Shaping a nanobody against an archaeal OB domain

The surface this nanobody covers is a stretch of beta strands and adjoining loops on an OB domain-containing protein from Archaea. The strands display phenylalanines among charged and polar side chains, and one loop presents a hydrophobic run of leucine, proline and leucine. All structures and binding outcomes here are computed predictions, with no measurements behind them.

Target sequence: MTYQFLRAGEIIRGTIQENGSLKTPLRSNIRNVRLVGLITERIDSENQSLPLSFTFLNLEDGSGSVQVRAFGEKKRQMVEAIKIGDAIMVKGEIGKQEERFYVRPKIARKLSFVDELYNRSRTILSYFLRSI

Starting nanobody: QVQLQESGGGLVQAGGSLRLSCAASGRTSSIIVMGWFRQAPGKEREFVATVSRLEPISVYADFVKGRFTLSRDNAKNMVYLQMNSLKPEDTAVYYCGALALFRSGGSRTLQDYWGQGTQVTVSS

A model of the two together, with the target as the first chain:
Amino acid sequence: MTYQFLRAGEIIRGTIQENGSLKTPLRSNIRNVRLVGLITERIDSENQSLPLSFTFLNLEDGSGSVQVRAFGEKKRQMVEAIKIGDAIMVKGEIGKQEERFYVRPKIARKLSFVDELYNRSRTILSYFLRSI
Amino acid sequence: QVQLQESGGGLVQAGGSLRLSCAASGRTSSIIVMGWFRQAPGKEREFVATVSRLEPISVYADFVKGRFTLSRDNAKNMVYLQMNSLKPEDTAVYYCGALALFRSGGSRTLQDYWGQGTQVTVSS
């Protein structure tokens, strides 16, 4: 499965096409995305009266923000160790609720400083290559 | 604010079926989860079923699994509870519930909302 390297700002400027994929000013037919950013908010479903587990993370990358939404126990375990202030890489699918885009995570991982620089550089390179 | 309105309750013979509906209005774009609870006279409220508005994931209480089916219509902001093989012990007021996520003071908070309930009575 191929993940496209996107910044949050490109995602939030896009539209969902009839086939369910994302279209942005730069590209179309986007379903699977890879993002790198900092976690600025974490919301857990624990201690709520309606029993359905979820964890939402707000990911910011300087171009914008998107929410990473993990529903169900398996996906919550994937993000269990991620805290506010962590840099992460997330690979997942684009979802939309009304006017708001989010990412359904398939892979989420904390990044060291070196890993963060590497991943951000790959994203910048992807945008540069599209501009030529 | 979210408002919830139940419908579809009534009197039914044991072994029969009913379909409950719940319509959400107001700031429905903030709703994450919708579901059903019930309360029989003299008993505490008990969980029946919930569904995520965003993903195809549902949770059922053990006592209703296999007899009740929860479905949704997000375009109409509706959830439905199809109740089959009803028993007298299913007699209760059924409440629709919703869990919504709102931004408040620069942070986000989860808020519960409840309908007024609809009576289901199952005669033997």
């Amino acid at each position: 499965m191929t993940y496209q390297f996107l910044r949050a700002g490109e995602i939030i400027r896009g539209t969902i096409q009839e086939n369910g994929s994302l279209k942005t000013p730069l590209r179309s037919n986007i379903r699977n995305v890879r993002l790198v950013g900092l976690i600025t908010e974490r919301i857990d479903s624990e201690n709520q009266s309606l029993p359905l587990s979820f964890t939402f993370l707000n990911l910011e990358d300087g171009s914008g923000s998107v929410q990473v939404r993990a529903f169900g126990e398996k996906k919550r375990q994937m993000v269990e160790a991620i805290k506010i202030g962590d840099a992460i890489m997330v690979k997942g699918e684009i979802g939309k609720q009304e006017e708001r885009f989010y990412v359904r995570p398939k892979i989420a991982r904390k990044l060291s400083f070196v890993d963060e620089l590497y991943n951000r550089s790959r994203t910048i390179l992807s945008y540069f290559l599209r501009s030529i | 604010q979210v408002q919830l309105q139940e419908s579809g309750g009534g009197l039914v013979q044991a072994g029969g079926s009913l379909r409950l509906s719940c319509a959400a209005s107001g700031r429905t774009s903030s709703i994450i989860v919708m579901g059903w609870f019930r309360q029989a006279p003299g008993k505490e409220r008990e969980f029946v079923a919930t569904v995520s508005r965003l993903e195809p994931i549902s949770v059922y209480a053990d006592f209703v699994k296999g007899r009740f089916t929860l479905s949704r219509d997000n375009a109409k902001n509706m959830v439905y509870l199809q109740m089959n093989s009803l028993k007298p012990e299913d007699t209760a007021v059924y409440y629709c519930g919703a869990l919504a996520l709102f931004r408040s003071g620069g942070s986000r908070t989860l808020q519960d909302y409840w309908g007024q309930g609809t009576q289901v009575t199952v005669s033997s």

Residues are numbered sequentially along each chain, without an antibody numbering scheme. At the start, the binder's CDR1 loop lies against target F54, F56 and F71, CDR2 reaches from target L52 to R104, and CDR3 covers target E41 and I43. Each trial changes the best design so far, called the parent, and is compared with it.

Trial 1 makes I32→A in CDR1, and predicted affinity decreases sharply. The isoleucine rests against target F54, F56 and F71, while the alanine variant cannot be placed reliably on the target. A lone methyl group is probably too small to cover those rings.

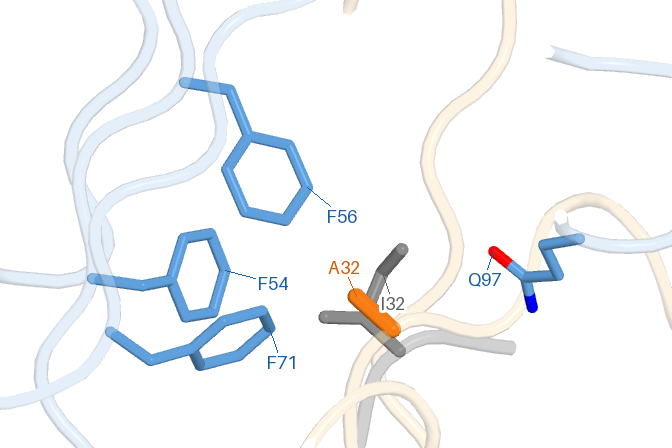
Binder I32→A near target F54, F56 and F71, with the old side chain gray, the new one orange and target residues blue. In every panel, a dashed line is a polar contact in that particular model; the description keeps to bonds found in a majority of the models.

Trial 2, D112→T in CDR3, gives a better predicted binder and becomes the parent. The aspartate hydrogen bonds to target S49, which threonine only grazes. Binder T50 gains packing against target P51, but other contacts go, including binder R108's backbone hydrogen bond to target E41. Shedding a charge beside a largely hydrophobic loop may help, though the contacts do not explain the gain.

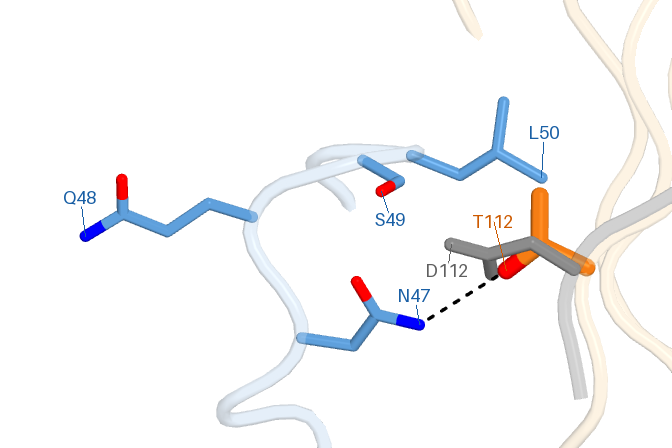
Binder D112→T beside target Q48, S49 and L50.

Trial 3 combines V59→M + L110→V, in CDR2 and CDR3, and predicted binding is much weaker. Methionine keeps the old contact with target L52 and adds P51, while binder S52 and I57 lose their hold on target L52. At position 110, the shorter valine stays on target I43 but trades F54 for Q48. Either change could be responsible.

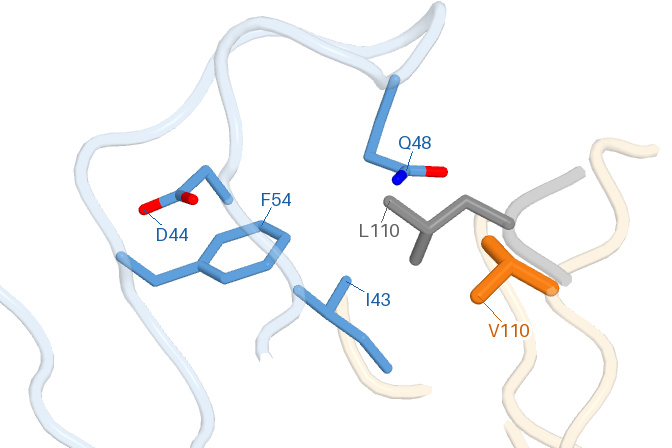
Binder L110→V among target I43, Q48 and F54.

In trial 4, L101→N in CDR3, predicted affinity is lower. Leucine sits against target I43 and F56, whereas asparagine only brushes these and target Q67 and R100. A polar amide likely gives up favorable contact with water for little return on this hydrophobic patch.

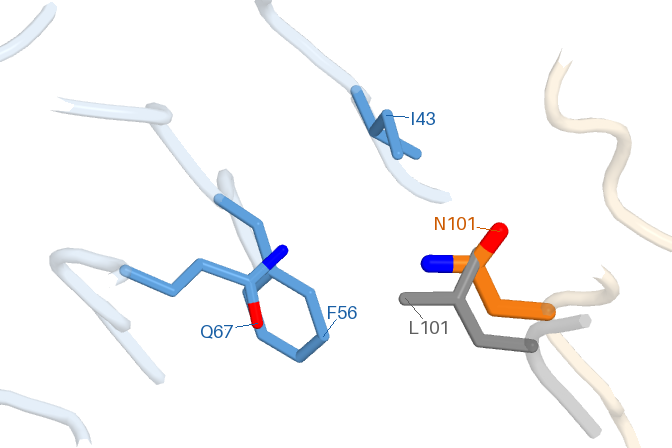
Binder L101→N near target I43, F56 and Q67.

Trial 5 makes I32→L in CDR1, with a large predicted loss. Both isomers touch target F54 and F56, so the visible differences lie elsewhere. Binder E55 loses its salt bridge to target R104, and binder I57 leaves target L52. A new salt bridge from binder R103 to target E41 does not rescue the design. Leucine's different shape may shift how the nanobody sits.

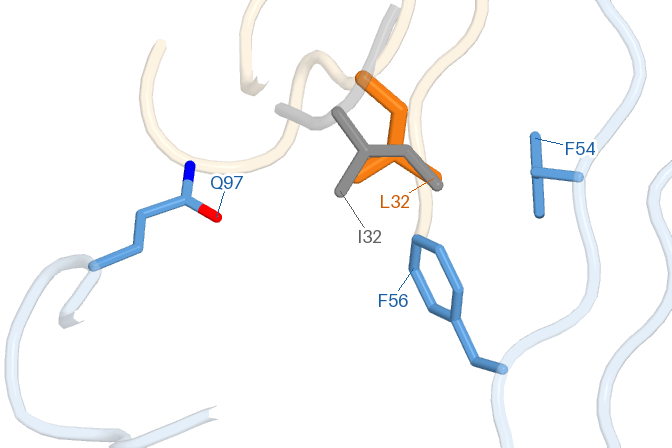
Binder I32→L beside target F54 and F56.

Trial 6, L110→H in CDR3, yields a far poorer predicted binder. Leucine spans target I43 and F54, and with histidine no dependable model of the complex emerges. A rigid, polar ring is plausibly a bad match for those two oily side chains.

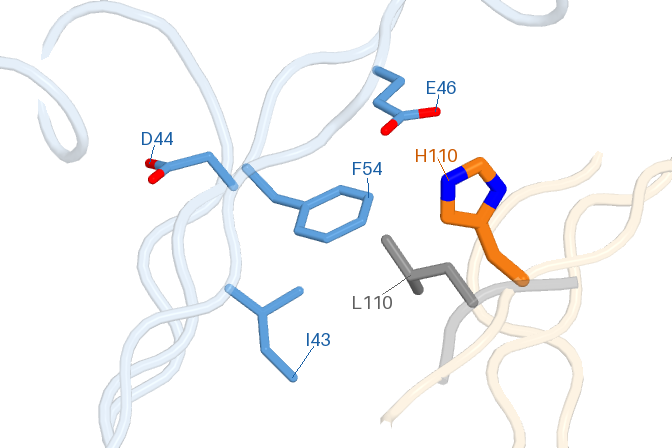
Binder L110→H near target I43, D44 and F54.

Trial 7 repeats I32→A, now on the parent carrying T112, and predicted affinity is much lower. Here isoleucine contacts target F54 and F56, and trimming it again leaves the binding geometry uncertain. Its bulk seems to matter even without the contact to target F71.

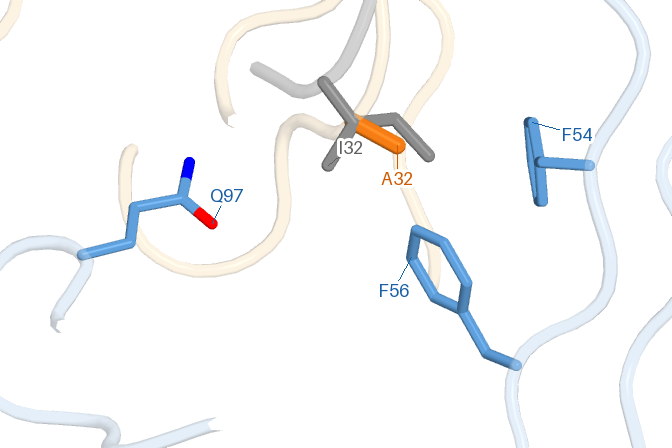
Binder I32→A with target F54, F56 and Q97.

With G35→A at the end of CDR1, trial 8 produces a large predicted loss. The glycine has no consistent contact with the target, and the variant has no convincing bound arrangement, so contacts offer no explanation. The added methyl might disturb packing within the nanobody.

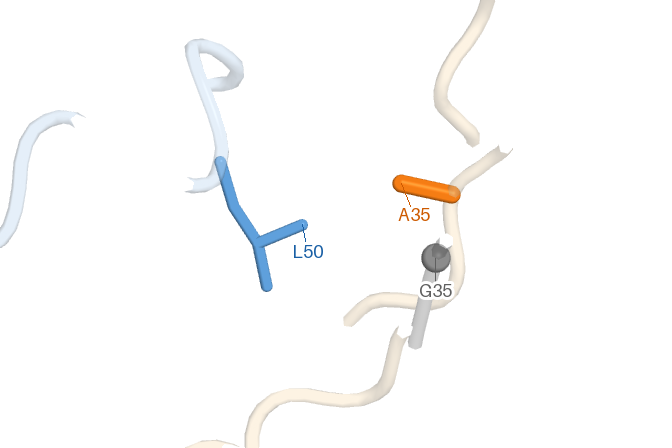
Binder G35→A and target L50.

Trial 9 pairs L54→Y + S107→R, in CDR2 and CDR3, and predicted affinity increases. Leucine 54 touches target R69, F71 and Q97. Tyrosine keeps only Q97 of these but adds a hydrogen bond to target E98, which a leucine side chain cannot make. Position 107 goes from no lasting contact to a glancing one with target E41. Binder R108 regains its backbone hydrogen bond to target E41, while binder I31 loses its own to target Q97. Both changes enter the parent, and neither can be credited alone.

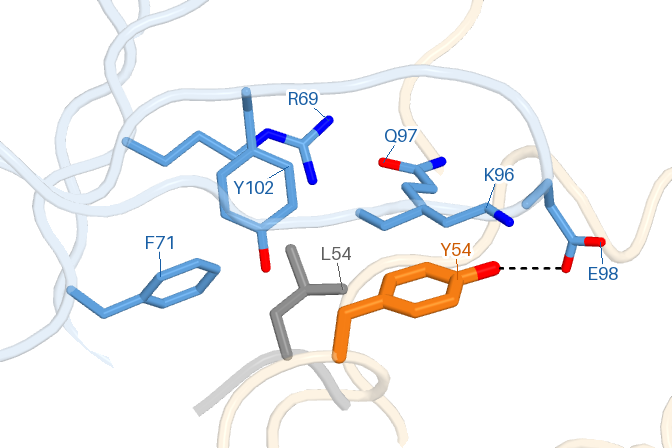
Binder L54→Y among target R69, F71, Q97 and E98.

Trial 10 applies L101→N to this new parent, and predicted binding is much weaker. Leucine's packing against target I43 and F56 again dwindles to faint contact, consistent with a need for a nonpolar side chain in this part of CDR3.

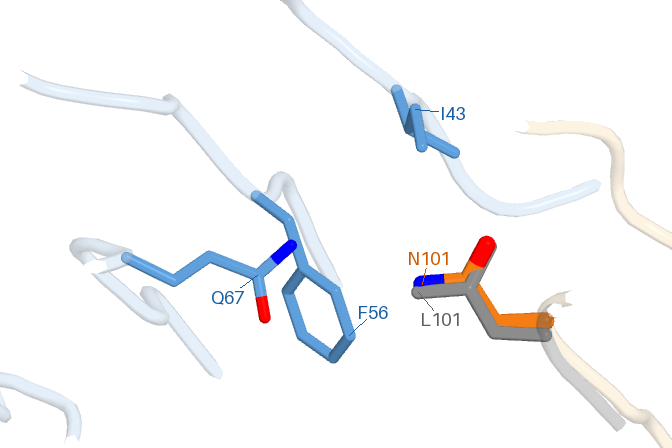
Binder L101→N beside target I43, F56 and Q67.

Trial 11 makes S52→A in CDR2, and predicted affinity is higher. Serine contacts target F71, while alanine lies against both F71 and L52. Removing the hydroxyl probably suits these hydrophobic neighbors. Binder L101 loses its packing with target I43, but the change is carried forward.

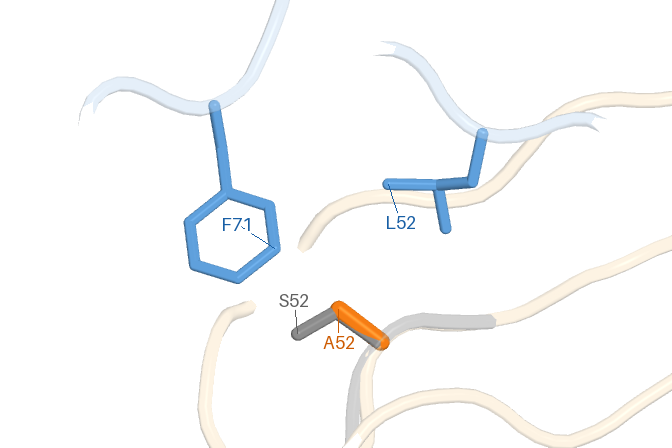
Binder S52→A near target L52 and F71.

In trial 12, L101→N is made on the parent carrying A52, and predicted affinity decreases. Leucine now leans only on target F56, and asparagine merely skims target I43, F56 and Q67. That remaining contact with the ring appears worth keeping.

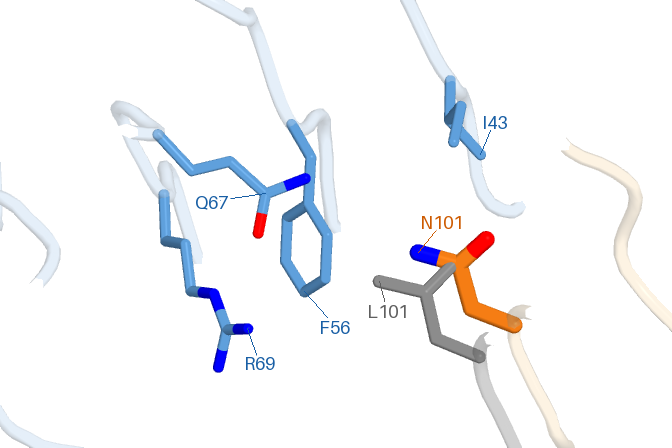
Binder L101→N with target I43, F56, Q67 and R69.

Trial 13, Y54→K in CDR2, gives a much poorer predicted binder. Tyrosine lies along target Q97 and E98, hydrogen bonds to E98 and makes a backbone hydrogen bond with target Y102. Lysine retains only the Q97 contact, and added CDR1 contacts do not compensate. A positive charge looks attractive near a glutamate, yet no salt bridge appears. The site seems to reward tyrosine's shape and hydrogen bonding more than charge.

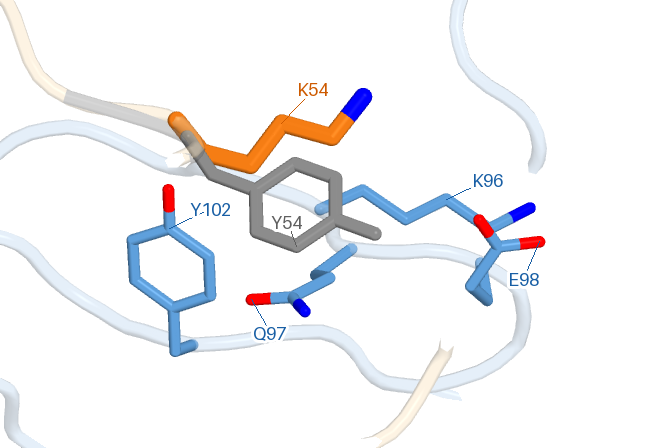
Binder Y54→K near target Q97, E98 and Y102.

Trial 14 makes I32→F in CDR1, and predicted affinity is about unchanged, so the parent stays. Phenylalanine keeps target F54 and F56 and also reaches F71. Meanwhile binder A52 loses target L52 and F71, and binder T50 loses target L52. The gains and losses may simply cancel.

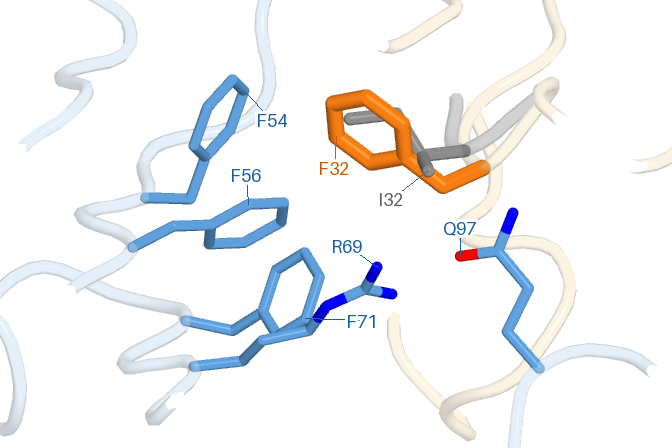
Binder I32→F among target F54, F56 and F71.

In trial 15, E55→D in CDR2, predicted affinity decreases steeply. Aspartate preserves the contact with target F71 and the salt bridge to R104, but loses glutamate's packing and hydrogen bond with target Y102. Binder A52 also leaves target L52, and binder R108 loses its backbone hydrogen bond to target E41. The charge is the same, so the shorter reach is the likely cause.

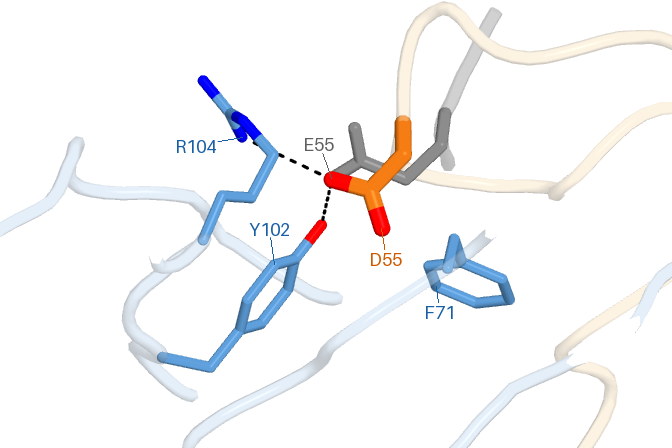
Binder E55→D beside target F71, Y102 and R104.

The best design overall comes from trial 11 and carries S52→A + L54→Y + S107→R + D112→T. Its predicted binding is much stronger than that of the starting nanobody, and its interface is modelled with confidence.

Final nanobody: QVQLQESGGGLVQAGGSLRLSCAASGRTSSIIVMGWFRQAPGKEREFVATVARYEPISVYADFVKGRFTLSRDNAKNMVYLQMNSLKPEDTAVYYCGALALFRSGGRRTLQTYWGQGTQVTVSS

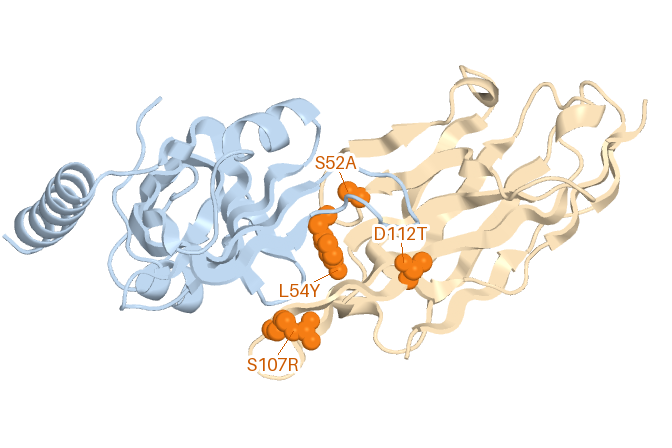
The whole final complex, with the target pale blue, the binder pale orange and side chains that differ from the start as orange spheres.

Against this target, the predictions favor well-fitted hydrophobic side chains over the strands: binder I32 on target F54 and F56, binder L101 on target F56, and binder L110 on target I43 and F54. Position 32 accepts phenylalanine but fares badly with alanine or leucine, which suggests that shape counts as well as size. Alanine at binder position 52 suits target L52 and F71. Binder F37, F47 and T50 hold the target loop around P51, and binder R108 pairs with target E41, although no trial changes them.

On the polar rim, the predictions favor a full-length glutamate at binder position 55, reaching both target Y102 and R104, and threonine over aspartate at 112. They also favor binder Y54 beside target Q97 and E98, though its gain over leucine is seen only together with binder R107. The binder changes to avoid are polar replacements such as asparagine at 101 or histidine at 110, lysine at 54, aspartate at 55, alanine at 35, and the combination V59→M + L110→V.